The target is an HTH domain-containing protein from Bacteroidota.

Target sequence: MTTDIFDRIRRIDLLIRMKGTGTAAELAERLGISRAQVYEYINLMKGLGAPIKYCKYRQSYFYNEEGKFYTCFIHKDAAVLEIPQLHD

Starting nanobody, numbered sequentially rather than by an antibody scheme: QVKLEESGGGSVQAGGSLRLSCAASGHTYGDYSMGWFRQVPGKEREGVARILVSDGMTWYADSVRDRFTISQDNAKNTVYLQMNSLKLEDTAIYYCTLVYYKDEIRGSTEEVWGQGTQVTVSS

This is the structural model for those sequences.
């Protein structure tokens, strides 16, 4: 079992985008981490600018505005079109 | 462009079972989630169950946990809601929903809703 923080953020990001996290307790159970760790990941992602909200009727976290987390190394020779479009 | 067709609703006595189906057409690429909301007239729609199709991770509302099971078939374009031990309070219009990418690079998604199917539980 990996403890890679980036793998967990990627998984949480996908679940939030797809509106399928459940409550913090359910997300913790599904990911095999504590509820406190879920809150820590959510708070970290918010601190990095993710517009995360919780909908009690969906029982899911969701993004209030479109977006996606990226982590990558960009080569100095990469064309602008070879990286995700971050400006329009 | 993505369309949902729900089926399997109807009337059943309390304690009985029903199986709802929702077939998606028009898009099957990439990750998506499918699930169910329900609505009693005059109240807010509420989430019932959802599945992330890529890895099968599921979620259930507390009120239906252990009684309802969401599943998908091998084609991954259809999800089912098996509803067991039905109660009077499960009477509602059930809506299938699907969240899919419009632009995966930008994280842009769209949520599609079915027309709804009536489930009626009588004593």
């Amino acid at each position: 079992m990996t403890t890679d923080i980036f793998d967990r953020i990627r998984r949480i990001d996908l679940l939030i985008r797809m509106k399928g996290t459940g409550t913090a307790a359910e997300l913790a159970e599904r990911l095999g981490i504590s509820r406190a760790q879920v809150y820590e990941y959510i708070n970290l992602m918010k601190g990095l600018g993710a517009p995360i909200k919780y909908c009690k009727y969906r029982q899911s976290y969701f993004y209030n505005e479109e977006g996606k987390f990226y982590t990558c190394f960009i080569h100095k020779d990469a064309a602008v079109l070879e990286i995700p479009q971050l400006h329009d | 462009q993505v369309k949902l067709e729900e089926s399997g609703g109807g009337s059943v006595q309390a304690g009985g079972s029903l199986r709802l189906s929702c077939a998606a057409s028009g898009h099957t690429y990439g990750d998506y989630s499918m699930g169910w909301f329900r609505q009693v007239p005059g109240k807010e729609r509420e989430g019932v169950a959802r599945i992330l199709v890529s890895d099968g991770m599921t979620w259930y509302a507390d009120s239906v946990r252990d009684r309802f099971t969401i599943s998908q078939d091998n084609a991954k374009n259809t999800v089912y809601l098996q509803m067991n031990s039905l109660k009077l309070e499960d009477t509602a219009i059930y809506y299938c929903t699907l969240v899919y990418y419009k632009d995966e690079i930008r994280g842009s998604t769209e949520e599609v809703w079915g027309q709804g199917t009536q489930v009626t539980v009588s004593s």

Every structure and outcome here is a computer model's view of the interface, with nothing measured in a lab.

In terms of binding, Y32K is a predicted improvement over the starting design. Tyrosine and lysine at this CDR1 position both only graze the target's M18, so the direct contacts don't explain the gain. Elsewhere, the binder's R65 no longer sits near the like-charged target R30, and its R50 loses touch with target G20. This variant becomes the template, the best design so far and the base for further swaps.

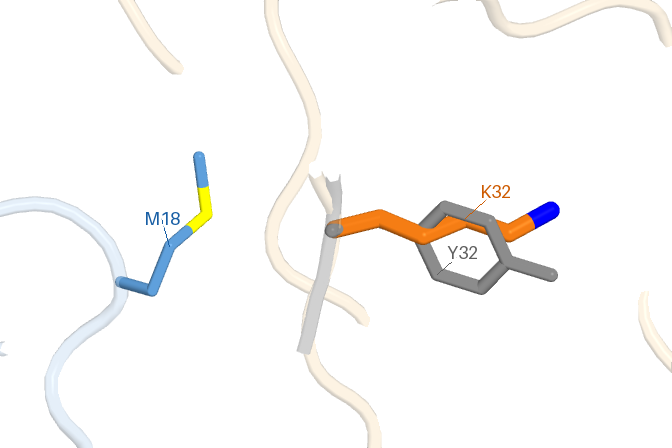
Y32K beside target M18, with the old side chain in gray, the new one in orange and target residues in blue. Each close-up shows one of several predicted models, with close polar atoms joined by dashes; a bond that most other predictions lack is treated as absent in the text.

The S108T variant's engagement with the target likely remains steady. In CDR3, serine hydrogen-bonds to the target's E66, while threonine simply rests against it. That trade appears to be about even, and the template keeps serine.

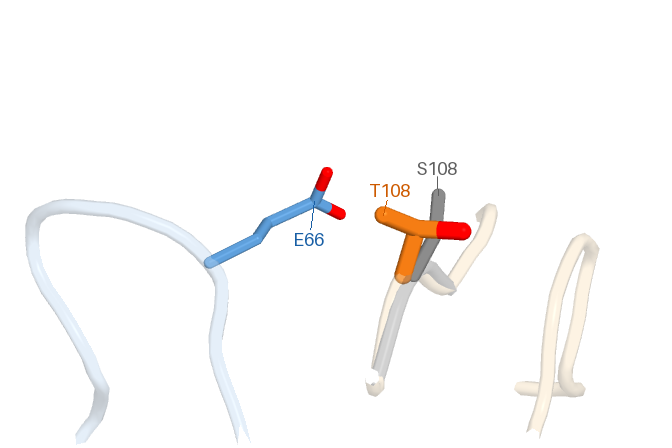
S108T next to target E66.

For R50T, the computed verdict is strongly detrimental. This CDR2 arginine lies close to the target's R58, so removing its positive charge might look helpful. Threonine, however, only brushes target G20. The contacts leave the size of the loss unexplained, though arginine's reach may matter more than the repulsion. R50 stays.

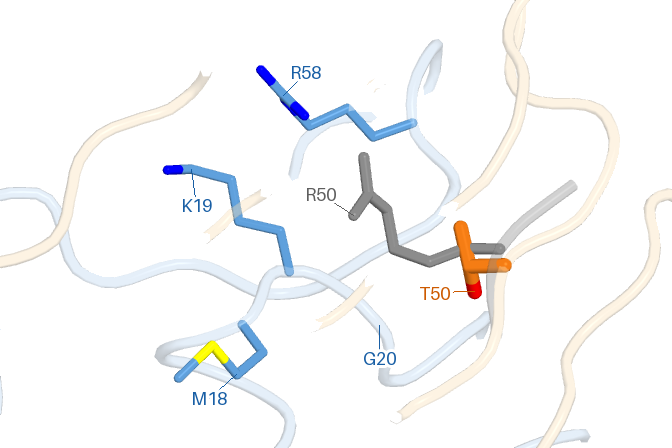
R50T with target M18, K19, G20 and R58.

I105V is predicted to be neither a gain nor a loss for binding. Both residues at this CDR3 position hydrogen-bond to the target's Y70 through their own backbone, which needs no particular side chain. Valine also touches target P84, to no evident benefit, and the template is unchanged.

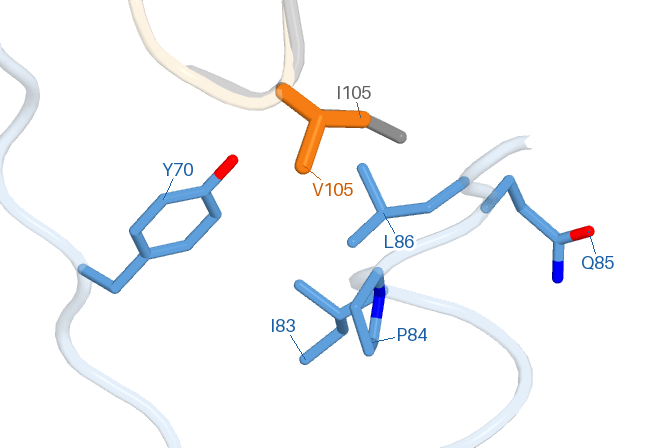
I105V near target Y70, I83, P84, Q85 and L86.

With T109Q, engagement likely fades sharply. The CDR3 threonine lies against the target's R17, whereas with glutamine the model cannot place the binder reliably. A longer side chain may not fit here, but there are no new contacts to check that against. Threonine stays.

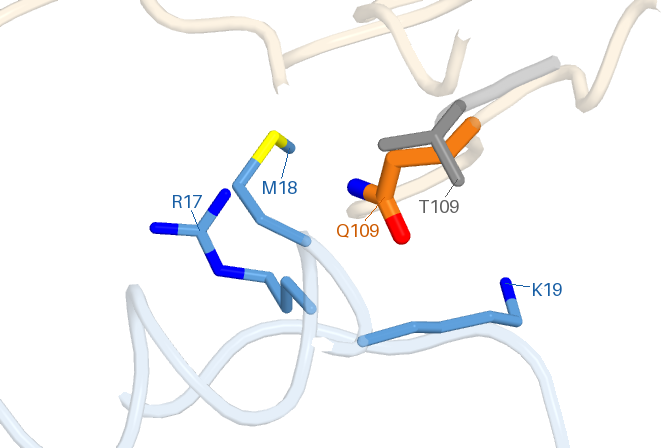
T109Q with target R17, M18 and K19.

The prediction for S33E comes back detrimental. In CDR1, serine hydrogen-bonds to the backbone of the target's M18, while glutamate only leans on that residue. The binder's L52 also loses contact with M18. Its R50 gains hydrogen bonds to the backbone of target K19, R58 and Q59, but these apparently don't compensate. Glutamate is normally unable to donate a hydrogen bond, which may be what this position needs, and the swap is dropped.

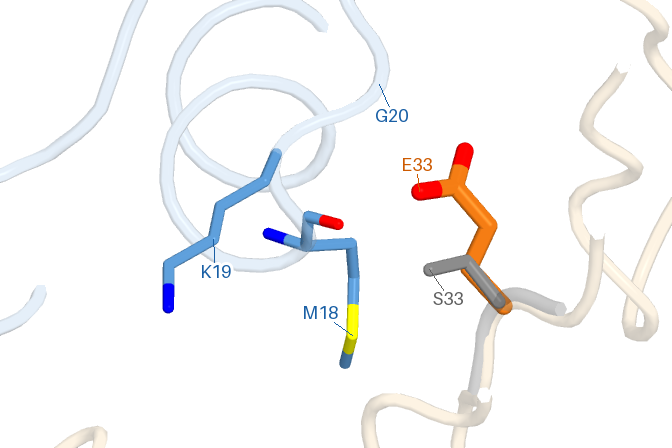
S33E beside target M18, K19 and G20.

Together, D55T and I105L are a large step backward in predicted binding. In the template, CDR2's D55 forms a salt bridge with the target's R11, and I105 makes its backbone bond to target Y70. The variant has no dependable modelled position and is set aside. Losing the negative charge is a plausible cause, though the pair doesn't isolate it.

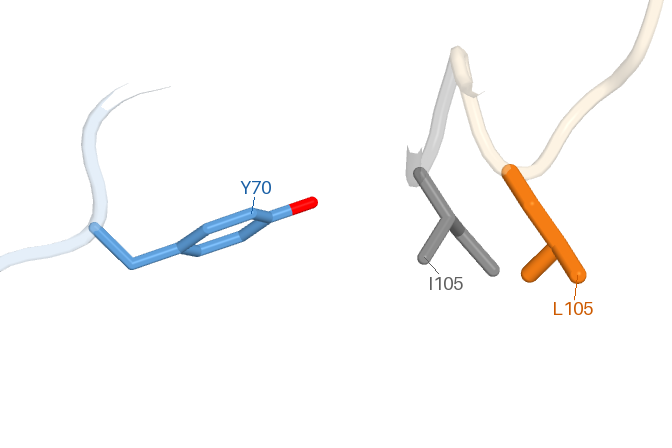
I105L near target Y70, with the variant laid onto the template's pose.

The variant carrying R50S and T58M likely engages the target less well. Serine makes only glancing contact with target G20, much as threonine did at that position. The binder's residue 58, also in CDR2, keeps its backbone hydrogen bond to target R30 as methionine. Suspicion therefore falls on the missing arginine, and neither swap is kept.

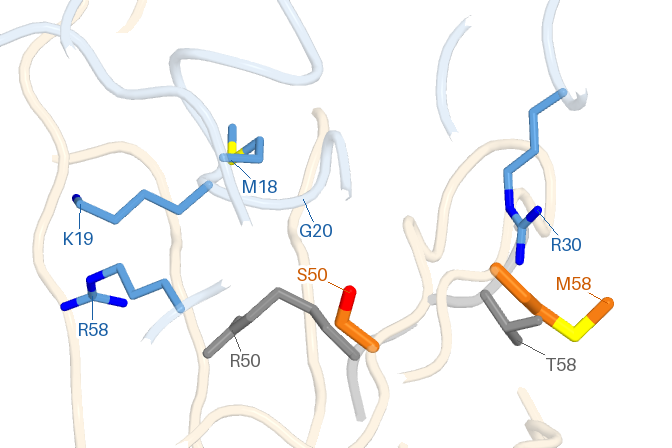
R50S and T58M with target M18, K19, G20, R30 and R58.

V99L earns a detrimental verdict from the model. Valine in CDR3 sits against the target's M18, and leucine reaches target K19 as well, so touching more of the target is not automatically better. Leucine's shape may be awkward here, and the binder's R65 is again close to the positive target R30. Valine remains in the template.

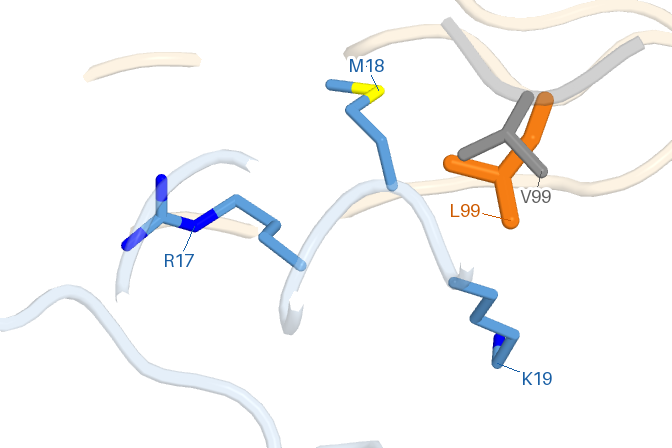
V99L beside target R17, M18 and K19.

The combination of S33N, D55E, V99I and E104Y is a predicted improvement in binding over the template. N33 keeps the hydrogen bond to the backbone of target M18 and adds one to the backbone of K19, a job that suits an amide. E55 preserves the salt bridge with target R11. I99 reaches target M18 and K19 as leucine did, but branches close to the backbone like valine. In CDR3, Y104 retains its backbone bond to target K68, adds a side-chain hydrogen bond to it and touches target L86.

The binder's R50 also settles against target G20 and bonds to the backbone of target K19 and R58, with the charge conflict gone, while its W59 loses contact with target G22. No single swap can take the credit, and all four enter the template.

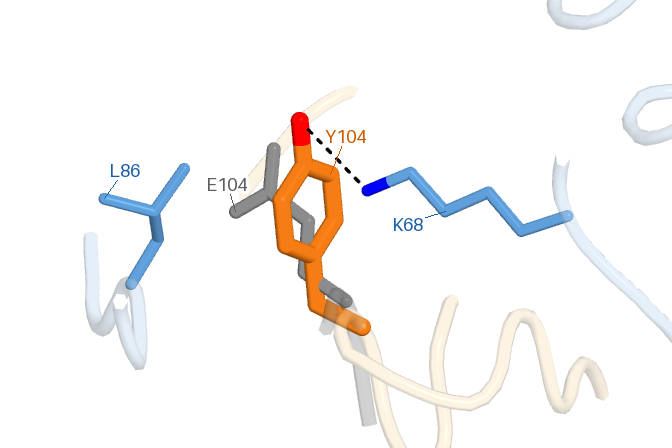
E104Y with target K68 and L86.

With R50M and I99V, engagement likely fades a great deal. The template's arginine hydrogen-bonds to the backbone of target K19, R58 and Q59. Methionine is long but cannot donate such bonds, and it only skims target R58. Valine gives up the contact with target K19, as does the binder's N33. The framework shifts too, with binder E44 and G47 leaving target Y57 for K56 and Q59, respectively. This suggests that R50 needs its polar tip as well as its length, and the template stands.

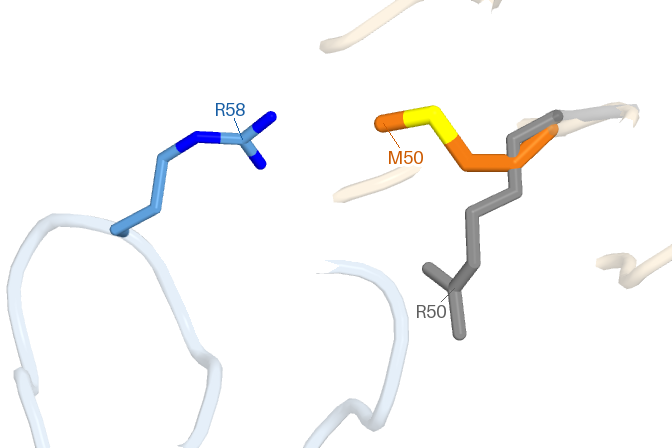
R50M near target R58, with the template laid onto the variant's pose.

For Y29L, I99V, Y101Q and T109V together, the computed verdict is detrimental. Position 29 in CDR1 has no lasting target contact either way. CDR3's Y101 hydrogen-bonds to the target's R17 and lies against both R17 and M18, whereas glutamine keeps only M18. V99 loses target K19, although V109 sits more firmly against R17 than threonine did. The binder's W59 also moves toward target G20 and T21, losing its hydrogen bond to target E26. Removing the tyrosine at 101 is one plausible cause among several, and none of these swaps is kept.

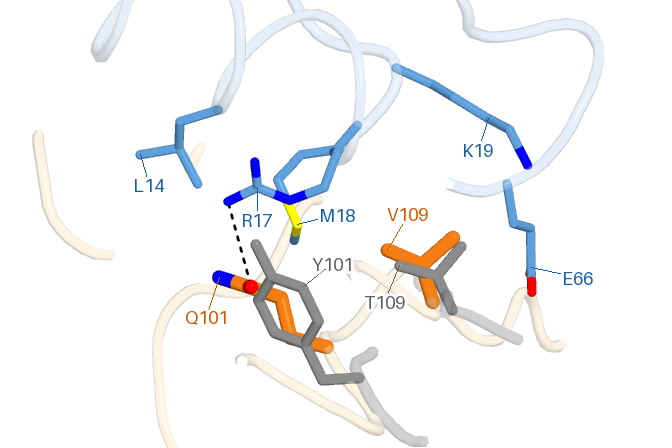
Y101Q and T109V with target L14, R17, M18, K19 and E66.

In terms of predicted binding, R50N, T58W, I105V and T109Y amount to a large step backward. The model finds no trustworthy arrangement for the complex. The variant removes the arginine that bonds to the target's backbone, and puts bulky rings in place of threonines near target R30 and R17. Binder positions 50 and 109 have each proved sensitive alone, so either could be responsible. The template is unchanged.

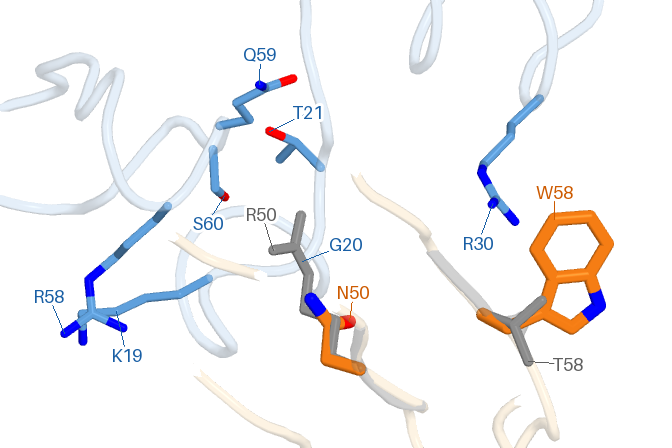
R50N and T58W near target K19, G20, R30, R58 and Q59, with the variant laid onto the template's pose.

The variant with N33E and E55D likely loses much of its grip on the target. Aspartate maintains the salt bridge with target R11, but E33 trades the hydrogen bonds to the backbone of target M18 and K19 for simple contact with M18. The binder's R50 also lets go of target G20 and Q59, and its Y104 leaves target L86. Since glutamate at 33 was unfavorable alone, it is the likelier cause. Both swaps are dropped.

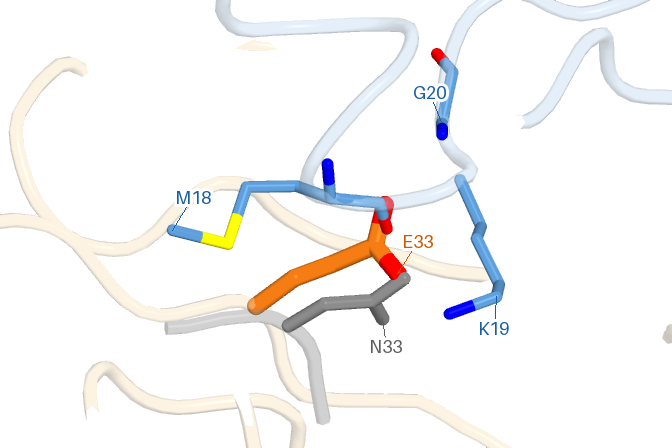
N33E beside target M18, K19 and G20.

The model judges D31P with R50A strongly detrimental, and cannot settle on where the binder sits. D31 in CDR1 only grazes the target's M18, though proline could constrain its loop. Alanine removes all of arginine's side-chain hydrogen bonding to the target's backbone, which fits the earlier losses at position 50. The template keeps both residues.

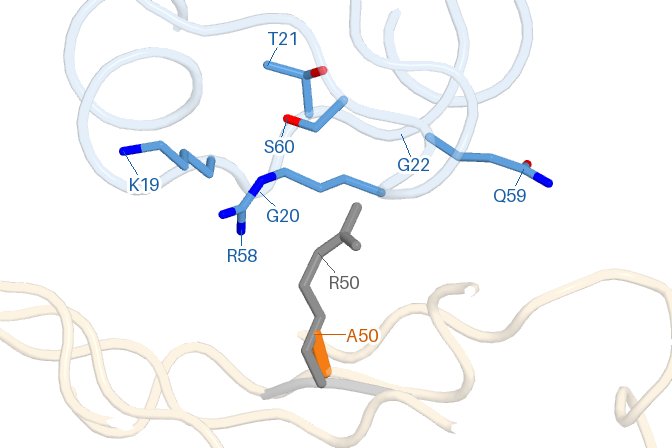
R50A near target K19, G20, R58 and Q59, with the variant laid onto the template's pose.

Y100N with G107I is a large predicted setback for binding. Both CDR3 residues touch the target only lightly in the template, Y100 at M18 and G107 at R17, E66, G67 and K68. The variant cannot be placed with confidence and is discarded. Glycine may allow a tight fit or a bend that isoleucine cannot, or tyrosine may support the loop, but the contacts don't settle the matter.

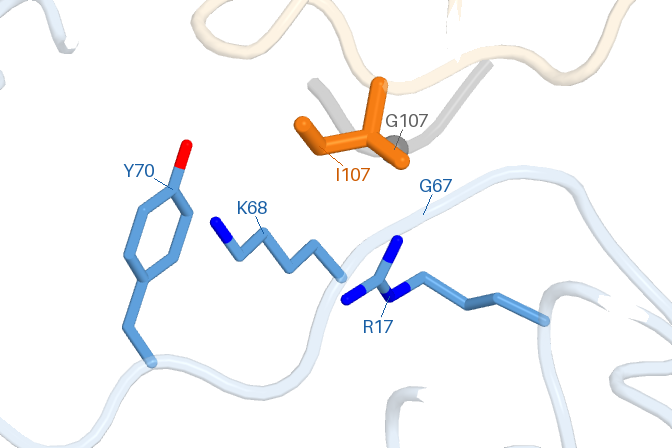
G107I with target R17, G67, K68 and Y70.

With D31E and I105Y, engagement likely intensifies. Aspartate only brushes the target's M18, while the longer glutamate lies against both L14 and M18, perhaps because its extra methylene reaches this hydrophobic patch. Y105 makes the same backbone bond to target Y70 as isoleucine did. The visible gain is at position 31, although the swaps aren't separated, and both join the template.

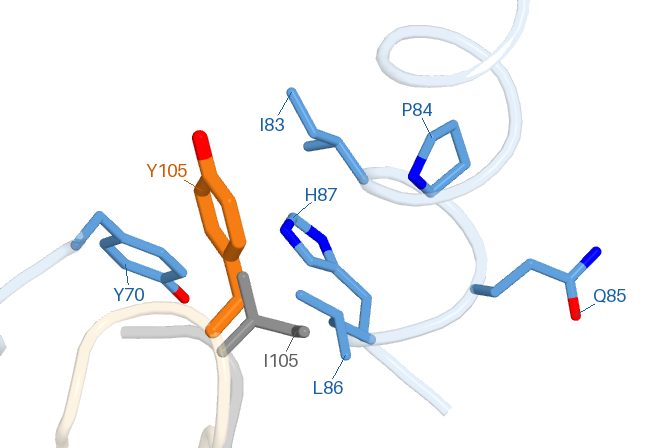
I105Y near target Y70, I83, P84, Q85, L86 and H87.

The computed verdict on Y105L is inconsequential. Leucine keeps the backbone hydrogen bond to the target's Y70, and the template stays with tyrosine. This tolerance points toward D31E as the source of the preceding gain, and toward D55T as the trouble when it was paired with I105L, though neither was tried alone.

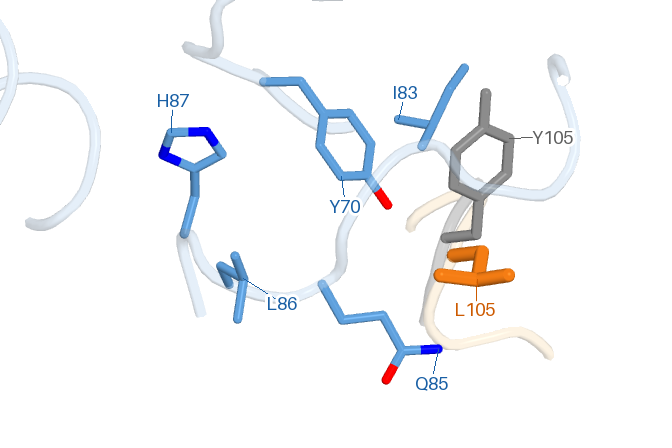
Y105L near target Y70, I83, Q85, L86 and H87.

The best design overall carries D31E, Y32K, S33N, D55E, V99I, E104Y and I105Y. It is predicted to bind far better than the starting nanobody, with moderate confidence in the modelled interface.

Final sequence: QVKLEESGGGSVQAGGSLRLSCAASGHTYGEKNMGWFRQVPGKEREGVARILVSEGMTWYADSVRDRFTISQDNAKNTVYLQMNSLKLEDTAIYYCTLIYYKDYYRGSTEEVWGQGTQVTVSS

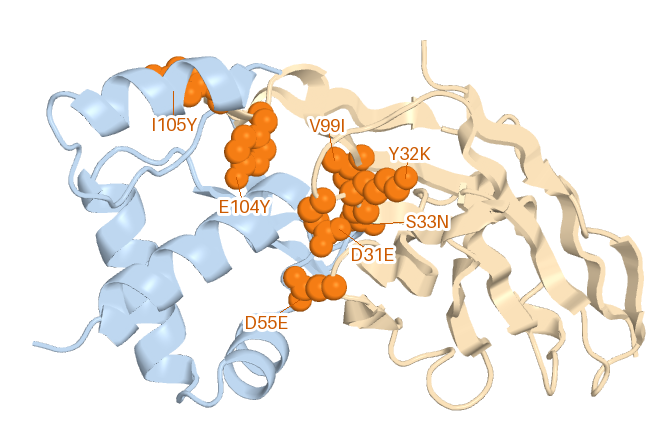
The whole final complex, with the target in pale blue, the binder in pale orange and the side chains that differ from the start as orange spheres.

Against this target, the predictions favor a binder that hydrogen-bonds to the exposed backbone around target M18, K19, R58 and Q59. Arginine at binder position 50 is the clearest preference, since every variant without it fares worse. Position 33 appears to want a compact hydrogen-bond donor such as asparagine or serine, and does poorly with glutamate.

Around those bonds, the favored design covers the target's L14, R17 and M18 with E31, I99, Y101 and T109. Valine or isoleucine looks preferable to leucine at 99, and glutamine is best avoided at 109. An acidic residue at binder position 55 pairs with target R11. Binder W59 and R65 meet target E26, while the binder's framework residues F37, E44 and G47, along with E111, hold target Y57 and R58. No swap tests these last contacts directly.

There is more freedom at binder position 105, which bonds to target Y70 through its backbone, and at 108, where serine and threonine fare alike. K32 is favored for reasons the contacts don't reveal, while Y104, which bonds to target K68, is supported only as part of a group. Changing binder Y100 and G107 together is disfavored despite their light contacts. Above all, the predictions argue against removing the binder's R50 just because a positive target residue lies nearby.